Engineer: The target is the bacterial iron-sulfur protein Ycf34: MCICVDCRWVDRCQAYHAVERQHGVDHLSDVPDFEPRSPRIHVSVMDLPGGGAGIEWDVRACSSFTPDPGRWGRLRPGQAVPD

The starting antibody Fv is: VH: QVQLQQSDAELVKPGASVKISCKASGYDFTDHYMHWVKQKPEQGLEWIGYIDPEDGETKYNEKFKGKATLTADKSSSTAYMQLNSLTSEDSAVYFCKMNAYAYWGQGTTLTVSS VL: DIVMTQSQKFMSTSLGNRVSVTCKASQNIKHLVAWFQQKPGQSPKTLIYSASFRHSGVPDRFTGSGSGTDFTLTINNVQSEDLAEYFCQQYYNWPLTFGGGTKLEIK

Backbone model:
Amino acid sequence: MCICVDCRWVDRCQAYHAVERQHGVDHLSDVPDFEPRSPRIHVSVMDLPGGGAGIEWDVRACSSFTPDPGRWGRLRPGQAVPD
Amino acid sequence: QVQLQQSDAELVKPGASVKISCKASGYDFTDHYMHWVKQKPEQGLEWIGYIDPEDGETKYNEKFKGKATLTADKSSSTAYMQLNSLTSEDSAVYFCKMNAYAYWGQGTTLTVSS
Amino acid sequence: DIVMTQSQKFMSTSLGNRVSVTCKASQNIKHLVAWFQQKPGQSPKTLIYSASFRHSGVPDRFTGSGSGTDFTLTINNVQSEDLAEYFCQQYYNWPLTFGGGTKLEIK
């Protein structure tokens, strides 16, 4: 589970932008201008439906993490928050 | 190495205003929210609000709207809380806190005495 | 507002024992809980964040557990310097709210 969805920087963060790219989801911003300190990306390998293997990225810790609960949802009202 | 240094204790009269400062060091001041918390012996801890030093955005607990005003000065890495129209109910220790949980200032005791 | 309840206001234990401080949220708050220690006359100190992660410099005898609504701070091998009040705090939603505190006495 990515802590970034509850971070003040989620819509500007270069690390979260890379997570979005890895998962093939729409970016919150096309020009992320915030470089986070020490993001800890956890990488998991999983089986895909229909065969093959996928890679999931998950930021679990970050020195720049600034808790702002619900920020992702406020930026995209009515959409399900990515997990 | 993160340090939040608050201004000295205040003794003030009812009806006055006070401005408590919180000087931050050991991190990039604009990277994190600055929160403020009130502590009374009988009533425990109450969250007052935060300021985002990056753009000046604030959020307040409804209980403190009109009572507290949060500001920040990037050039001095200092956050401020002004408390208006003081009454004895405002007598408490006030803390600044980096983010929701990371580091606490040493506290500033406010005594409102008639 | 999310109510954080620490049902035990006072707890007493002996050196070397294990003690558990509990905190219950009025709704599901996932893992978004912090624990603080406040010694008499001092400011709070952060022990645990995200329910189970130790903050920098916190001894490993402090552990946090739980998710959803029920959270526990466990102190193993209680030391004399653990005489303090312990608070939980949620940061799942605004306004941020604290538990009422649990005072630990060491006899």
């Amino acid at each position: 589970m990515c802590i970034c969805v509850d971070c003040r920087w989620v819509d500007r963060c270069q690390a979260y932008h890379a997570v979005e790219r890895q998962h093939g989801v729409d970016h919150l911003s096309d020009v992320p201008d915030f470089e986070p300190r020490s993001p800890r990306i956890h990488v998991s390998v999983m089986d895909l439906p229909g065969g093959g293997a996928g890679i999931e990225w998950d930021v679990r810790a970050c020195s720049s993490f600034t808790p702002d609960p619900g920020r992702w949802g406020r930026l995209r009202p009515g959409q399900a928050v990515p997990d | 190495q993160v340090q939040l240094q608050q201004s000295d204790a205040e003794l003030v009269k009812p009806g006055a205003s006070v401005k408590i400062s919180c000087k931050a060091s050991g991190y990039d001041f604009t990277d994190h929210y600055m929160h403020w918390v009130k502590q009374k012996p009988e009533q425990g801890l109450e969250w007052i609000g935060y300021i985002d030093p990056e753009d000046g955005e604030t959020k307040y607990n409804e209980k403190f709207k009109g009572k507290a005003t949060l500001t920040a000065d990037k050039s001095s890495s200092t956050a401020y809380m002004q408390l208006n129209s003081l009454t004895s109910e405002d007598s408490a220790v006030y803390f600044c806190k980096m983010n929701a949980y990371a580091y606490w200032g040493q506290g500033t005791t406010l005594t409102v005495s008639s | 507002d999310i109510v954080m309840t620490q049902s035990q206001k006072f707890m007493s234990t002996s050196l070397g024992n294990r003690v558990s401080v509990t905190c219950k949220a009025s709704q599901n708050i996932k893992h978004l809980v912090a624990w603080f220690q406040q010694k008499p006359g001092q400011s709070p100190k952060t022990l645990i964040y995200s329910a189970s992660f130790r903050h920098s410099g916190v001894p490993d005898r402090f552990t946090g557990s739980g998710s959803g609504t029920d959270f526990t701070l466990t102190i193993n091998n209680v030391q004399s310097e653990d005489l303090a009040e312990y608070f939980c705090q949620q940061y799942y939603n605004w306004p941020l709210t604290f538990g009422g505190g649990t005072k630990l006495e060491i006899k």

Analyst: Every structure and outcome here is a computer prediction, with no laboratory measurement behind it.

Engineer: Numbering runs sequentially along each chain, with H: for heavy, L: for light and no prefix for the target. H:Ala100 rests against Pro67. Could H:A100I cost the binder some grip?

Analyst: Yes, the predicted grip loosens greatly, and no reliable pose emerges. There is probably too little room beside Pro67 for a larger, branched side chain.

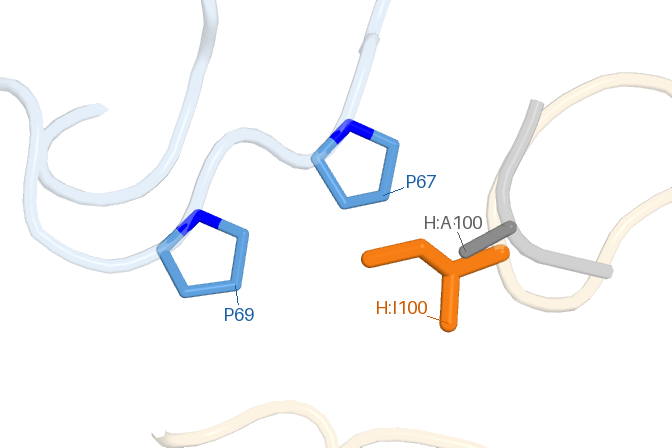
H:A100I near Pro67 and Pro69, with the old side chain gray, the new one orange and target residues blue. Here and below, any dashes link polar atoms that lie close in one sampled model; the text counts only contacts that most of the models share.

Engineer: Is binding enhanced by pairing H:A100I with H:Y50W? H:Tyr50 only grazes Asp68.

Analyst: No, predicted binding is diminished, and the pose is again uncertain. Isoleucine may still crowd the site, and the tryptophan's own effect is unclear.

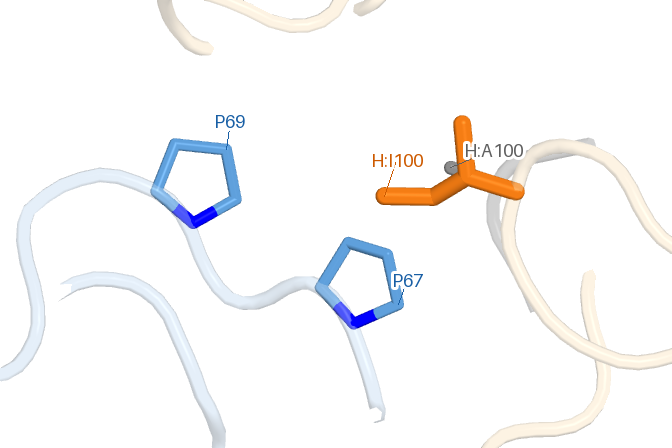
H:A100I overlaid on the earlier pose, near Pro67 and Pro69.

Engineer: What consequence do H:D31Y and L:W94Y have? H:Asp31 makes backbone hydrogen bonds with Trp9 and Thr66 and touches Phe34, while L:Trp94 lies against Asp68 and Pro69.

Analyst: Predicted binding becomes much weaker. With no dependable pose and two contact residues changed together, this design cannot show which is responsible.

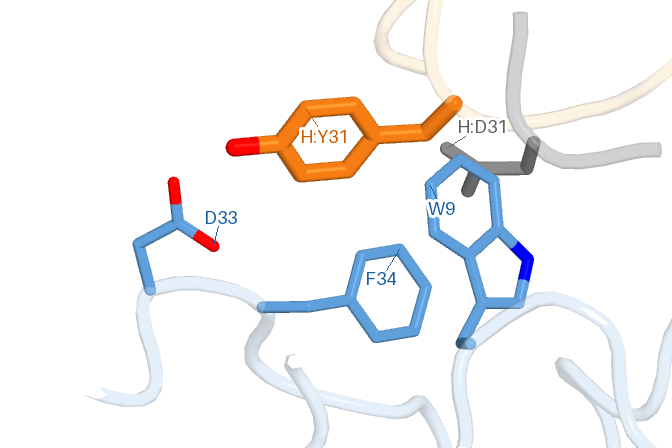
H:D31Y near Trp9, Asp33 and Phe34.

Engineer: L:Leu96 has no steady contact. Suppose L:L96F were present. Would this be a poorer binder?

Analyst: No, a better one in the prediction, and it becomes the incumbent. The ring meets Pro67 and Pro69, plausibly because flat aromatic faces pack well on proline. Elsewhere, L:Phe53 gains Ala61, L:Tyr91 gains Phe65, and H:Glu54 replaces H:Asp55 at Arg8, while H:His32 and H:Asn99 lose contacts with Thr66.

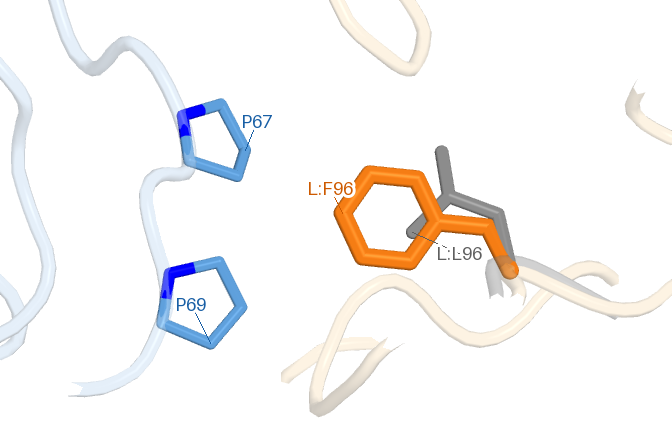
L:L96F near Pro67 and Pro69, with the old binder overlaid on the new pose.

Engineer: Do H:Y101V and L:L32N improve affinity? H:Tyr101 now brushes Cys62 and Phe65, and L:Leu32 brushes Ile3 and Phe65.

Analyst: No, predicted affinity drops sharply, with no trustworthy pose. Such light contacts do not explain so large a loss.

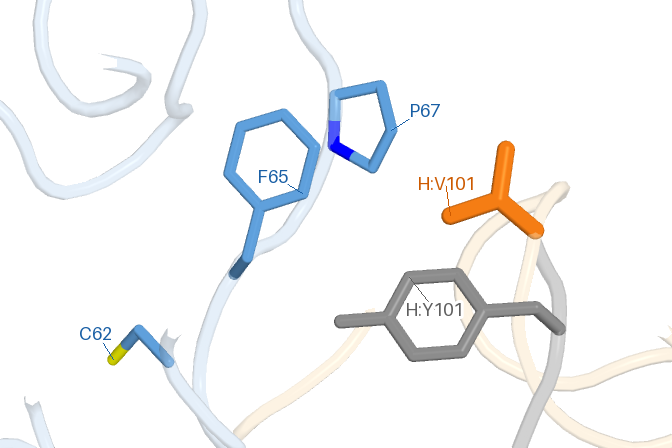
H:Y101V near Cys62, Phe65 and Pro67.

Engineer: Should H:Y33W, H:N99D and L:F53L be avoided? H:Tyr33 lies against Arg8, Thr66 and Asp68, hydrogen-bonding to the last. H:Asn99 bonds to the Phe65 backbone, and L:Phe53 touches Arg40 and Ala61.

Analyst: As a set, yes: modelled binding drops. H:Trp33 keeps only Thr66, H:Asp99 has no steady partner, L:Leu53 just skims Arg60, and L:Tyr91 leaves Phe65 and Pro67. Tryptophan may be too bulky, and aspartate lacks asparagine's hydrogen-bond donor, but neither effect is isolated.

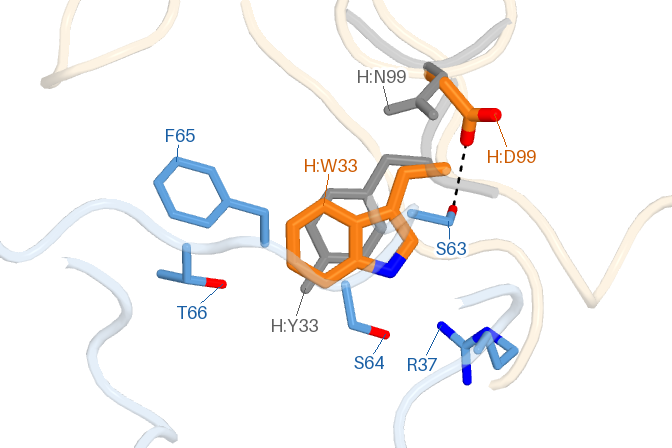
H:Y33W and H:N99D near Arg37, Ser63, Ser64, Phe65 and Thr66, with the old binder overlaid on the new pose.

Engineer: Could H:Y101N, L:F53Y and L:F96I cost some grip? The old residues respectively graze Cys62 and Phe65, touch Arg40 and Ala61, and cover Pro67 and Pro69.

Analyst: Yes, the computed grip loosens severely, and the pose is unresolved. Losing the ring over the prolines is one possible cause among the three.

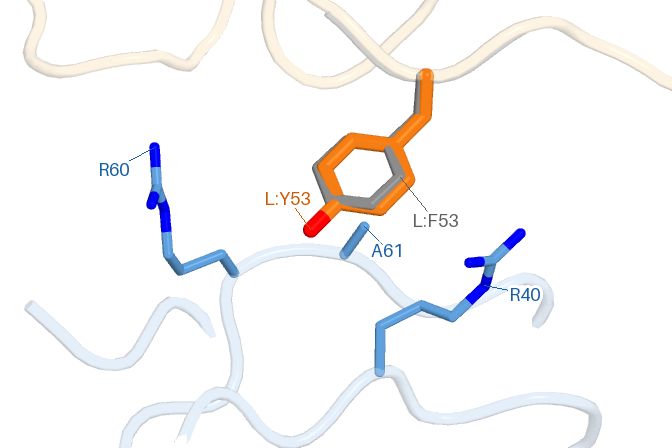
L:F53Y overlaid on the earlier pose, near Arg40, Arg60 and Ala61.

Engineer: Is binding enhanced by H:D31G, H:D52G and L:Y49I? H:Asp31 has its backbone bonds with Trp9 and Thr66, H:Asp52 forms a salt bridge with Arg8, and framework L:Tyr49 brushes Ala61.

Analyst: No, predicted binding is greatly diminished, with no convincing pose. The glycines remove an acid from Arg8 and may make both loops too flexible.

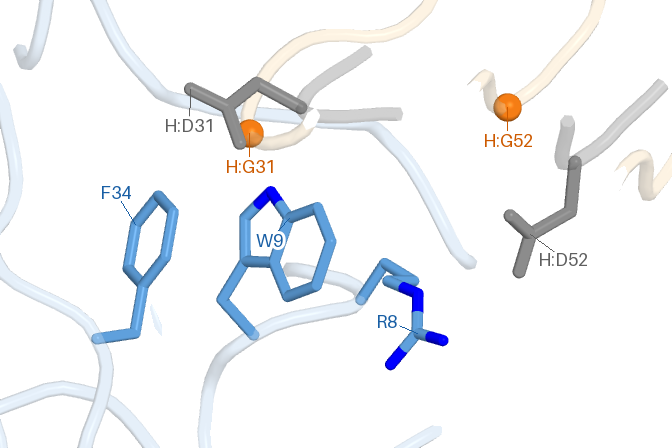
H:D31G and H:D52G near Arg8, Trp9 and Phe34.

Engineer: What consequence does L:W94Y have alone? In the incumbent, L:Trp94 rests on Pro69.

Analyst: Predicted binding becomes weaker. Tyrosine keeps Pro69 and adds a hydrogen bond to Asp68. H:His32 and H:Asn99 regain Thr66 and H:Asp55 regains Arg8, but L:Phe53 loses Ala61 and L:Tyr91 loses Phe65. This exchange does not clearly explain the decline.

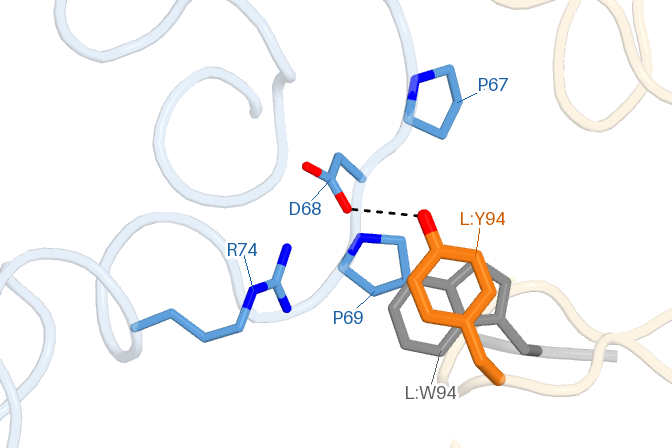
L:W94Y near Pro67, Asp68, Pro69 and Arg74.

Engineer: Suppose H:D31E accompanied L:W94Y, changing the residue bonded to Trp9 and Thr66 as well as the one on Pro69. Would this be a poorer binder?

Analyst: No, it is predicted to be better, and both mutations enter the incumbent. H:Glu31 keeps the backbone bonds and adds a salt bridge with Arg37, while H:Glu54 lets go of Arg8. The other shifts match the previous design, which differs only by H:D31E, so the gain likely comes from the longer acid reaching Arg37.

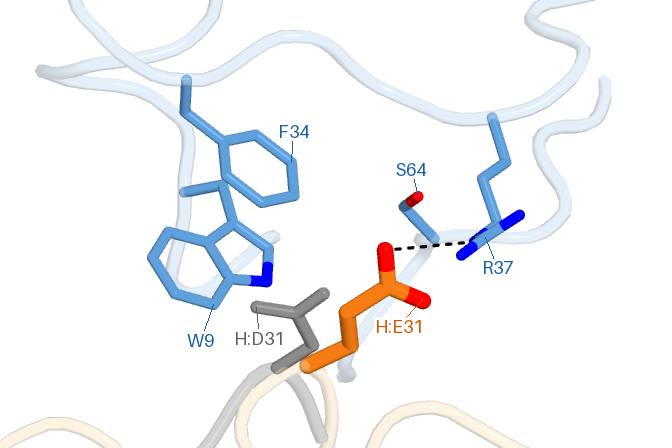
H:D31E near Trp9, Phe34, Arg37 and Ser64.

Engineer: Does L:Y91D improve affinity? L:Tyr91 now only skims Pro67 and Pro69.

Analyst: No, computed affinity drops steeply, and no credible pose remains. A charge probably sits badly beside these nonpolar rings, and the tyrosine may also support neighboring loops.

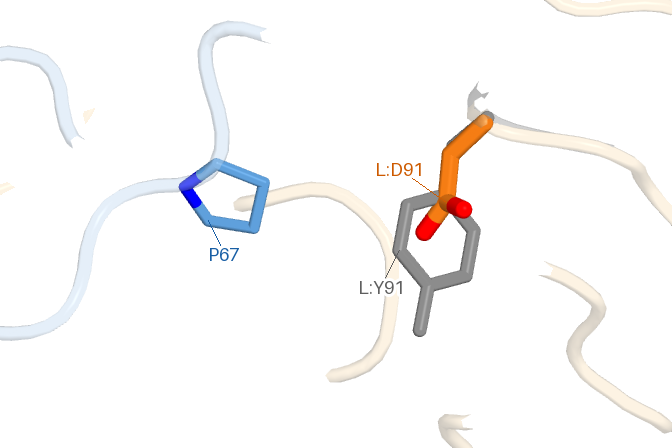
L:Y91D overlaid on the earlier pose, near Pro67.

Engineer: Should H:Y33F, H:Y101E and L:K30R be avoided? H:Tyr33 contacts Arg8, Thr66 and Asp68, H:Tyr101 now rests on Pro67, and L:Lys30 has no steady partner.

Analyst: No, together they boost predicted binding, and all three join the incumbent. H:Phe33 keeps the packing without the hydrogen bond to Asp68, H:Glu101 still meets Pro67, and L:Tyr91 settles against that proline. L:Arg30 forms a salt bridge with Asp6, a plausible contributor, though the credit cannot be divided.

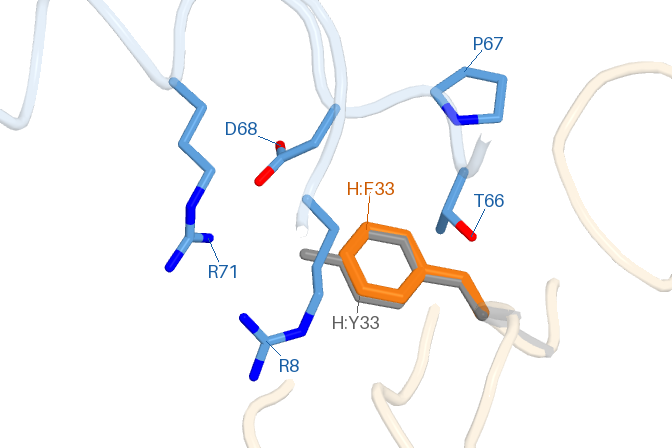
H:Y33F near Arg8, Thr66, Pro67, Asp68 and Arg71.

Engineer: Could L:F53Y alone cost some grip? L:Phe53 no longer has a steady contact.

Analyst: No, the predicted grip stays about as before, and the incumbent stands. Tyrosine finds no partner either, so its hydroxyl probably faces solvent.

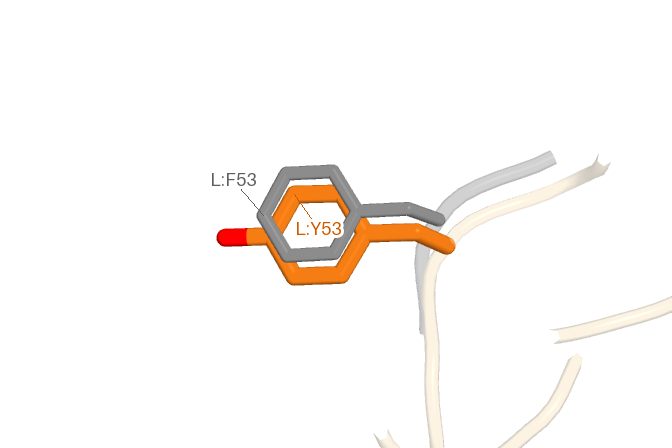
L:F53Y, with no target residue close enough to draw.

Engineer: Is binding enhanced by L:Y92N? L:Tyr92 just brushes Pro69.

Analyst: Yes, predicted binding is enhanced, making this the incumbent. Asparagine touches Pro69 just as lightly, so the contacts leave the gain unexplained.

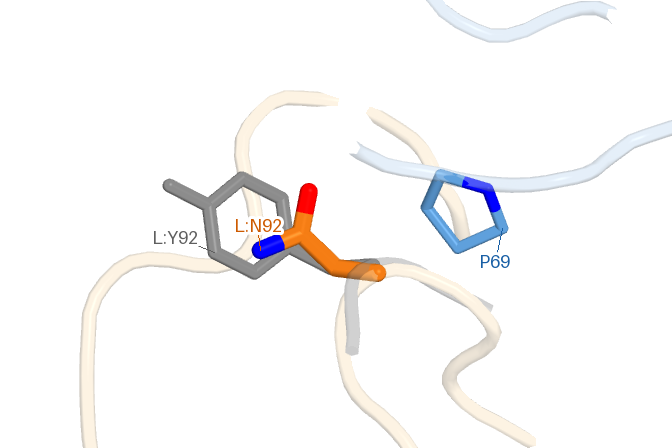
L:Y92N near Pro69.

Engineer: What consequence do H:T30E, L:N92D and L:F96W have? H:Thr30 grazes Trp9, L:Asn92 grazes Pro69, and L:Phe96 sits against Pro69.

Analyst: Modelled binding becomes weaker, although H:Glu54 regains Arg8. Both new acids remain marginal, and L:Trp96 only skims Pro67 and Pro69. The larger ring may fit less snugly, but the added charges could also matter.

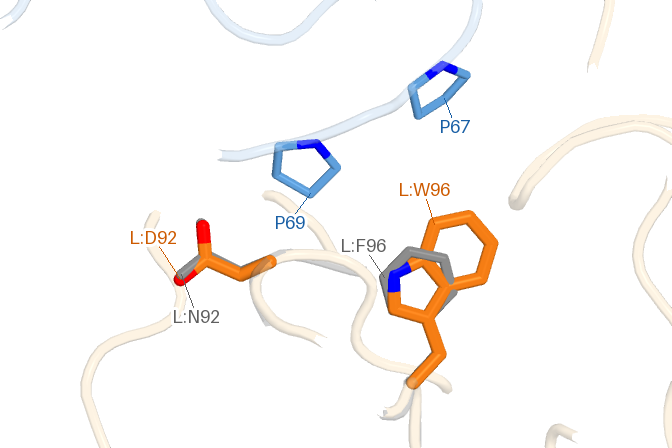
L:F96W and L:N92D near Pro67 and Pro69.

Engineer: Suppose H:Y50V, L:Y91F and L:N93W were present. H:Tyr50 brushes Asp68, L:Tyr91 rests on Pro67, and L:Asn93 brushes Pro69. Would this be a poorer binder?

Analyst: Yes, a far poorer one by prediction. H:Val50 loses contact, L:Phe91 keeps Pro67, and L:Trp93 lies on Pro69 and Gly70, but the pose shifts. H:Glu31 loses its bonds with Trp9, Arg37 and Ser64, and H:Lys59 approaches the like-charged Arg74. Those costs apparently outweigh the new packing, which includes L:Phe53 on Arg40, and an added H:Glu54 bridge to Arg8.

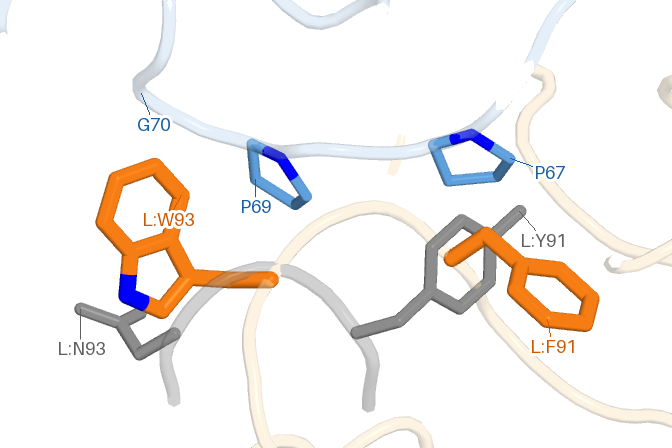
L:Y91F and L:N93W near Pro67, Pro69 and Gly70.

Engineer: Do H:F33K and L:R30Y improve affinity? H:Phe33 lies against Arg8, Thr66 and Asp68, and L:Arg30 pairs with Asp6.

Analyst: No, predicted affinity drops heavily, with no reliable pose. Lysine trades a packing ring for a positive charge near Arg8, and tyrosine cannot form the salt bridge with Asp6. Either could hurt.

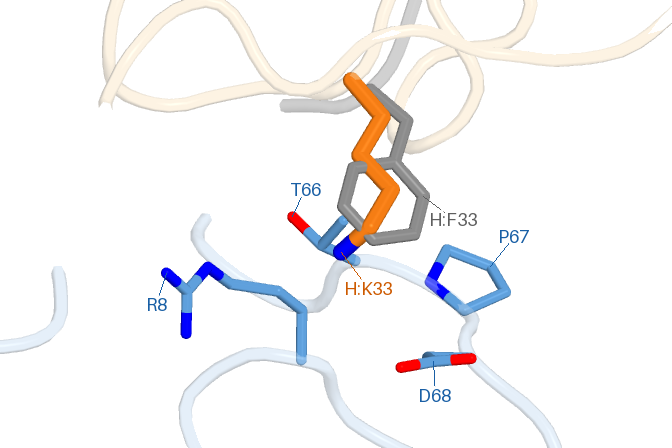
H:F33K overlaid on the earlier pose, near Arg8, Thr66, Pro67 and Asp68.

Engineer: Should H:F33Y with L:Y94D be avoided? H:Phe33 has those same contacts, while L:Tyr94 bonds to Asp68 and covers Pro69.

Analyst: Yes, computed binding drops. H:Tyr33 keeps the packing and recovers its hydrogen bond to Asp68, but L:Asp94 holds nothing steadily. Losing the ring on Pro69 and putting an acid near Asp68 seems the likelier cause.

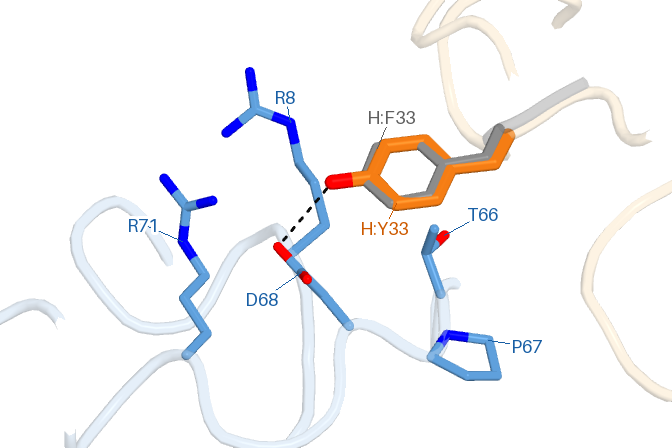
H:F33Y near Arg8, Thr66, Pro67, Asp68 and Arg71.

Engineer: Which design is best overall?

Analyst: The incumbent, carrying H:D31E, H:Y33F, H:Y101E, L:K30R, L:Y92N, L:W94Y and L:L96F. It is predicted to bind far better than the start, with a confidently modelled interface. Its sequence is: VH: QVQLQQSDAELVKPGASVKISCKASGYDFTEHFMHWVKQKPEQGLEWIGYIDPEDGETKYNEKFKGKATLTADKSSSTAYMQLNSLTSEDSAVYFCKMNAEAYWGQGTTLTVSS VL: DIVMTQSQKFMSTSLGNRVSVTCKASQNIRHLVAWFQQKPGQSPKTLIYSASFRHSGVPDRFTGSGSGTDFTLTINNVQSEDLAEYFCQQYNNYPFTFGGGTKLEIK

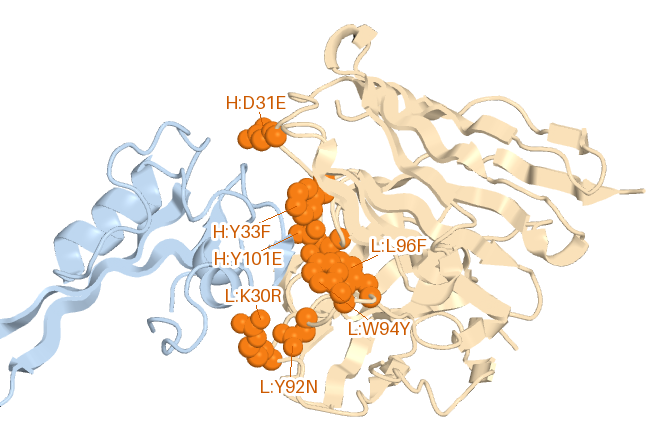
The whole final complex, with the target pale blue, the binder pale orange and side chains that differ from the start as orange spheres.

Engineer: What does this target want from a binder?

Analyst: The predictions favor acids facing its loop arginines: H:Glu31 for Arg37, H:Asp52 and H:Asp55 for Arg8, and H:Glu54 for Arg12. L:Arg30 supplies the opposite charge for Asp6. Between Ser63 and Thr66, H:His32 and H:Asn99 provide hydrogen bonds, several to the backbone.

The strand from Pro67 to Pro69 suits moderately sized aromatic rings, at H:Phe33, L:Tyr91, L:Tyr94 and L:Phe96, with a small residue at H:Ala100. L:Asn92 is favored over tyrosine for no evident reason.

The predictions argue against branched bulk at H:100 and aspartate at L:91. Less certainly, because those mutations came in groups, they disfavor aspartate at L:94, lysine or tryptophan at H:33, replacing L:Phe96, and stripping the acids from H:31 and H:52.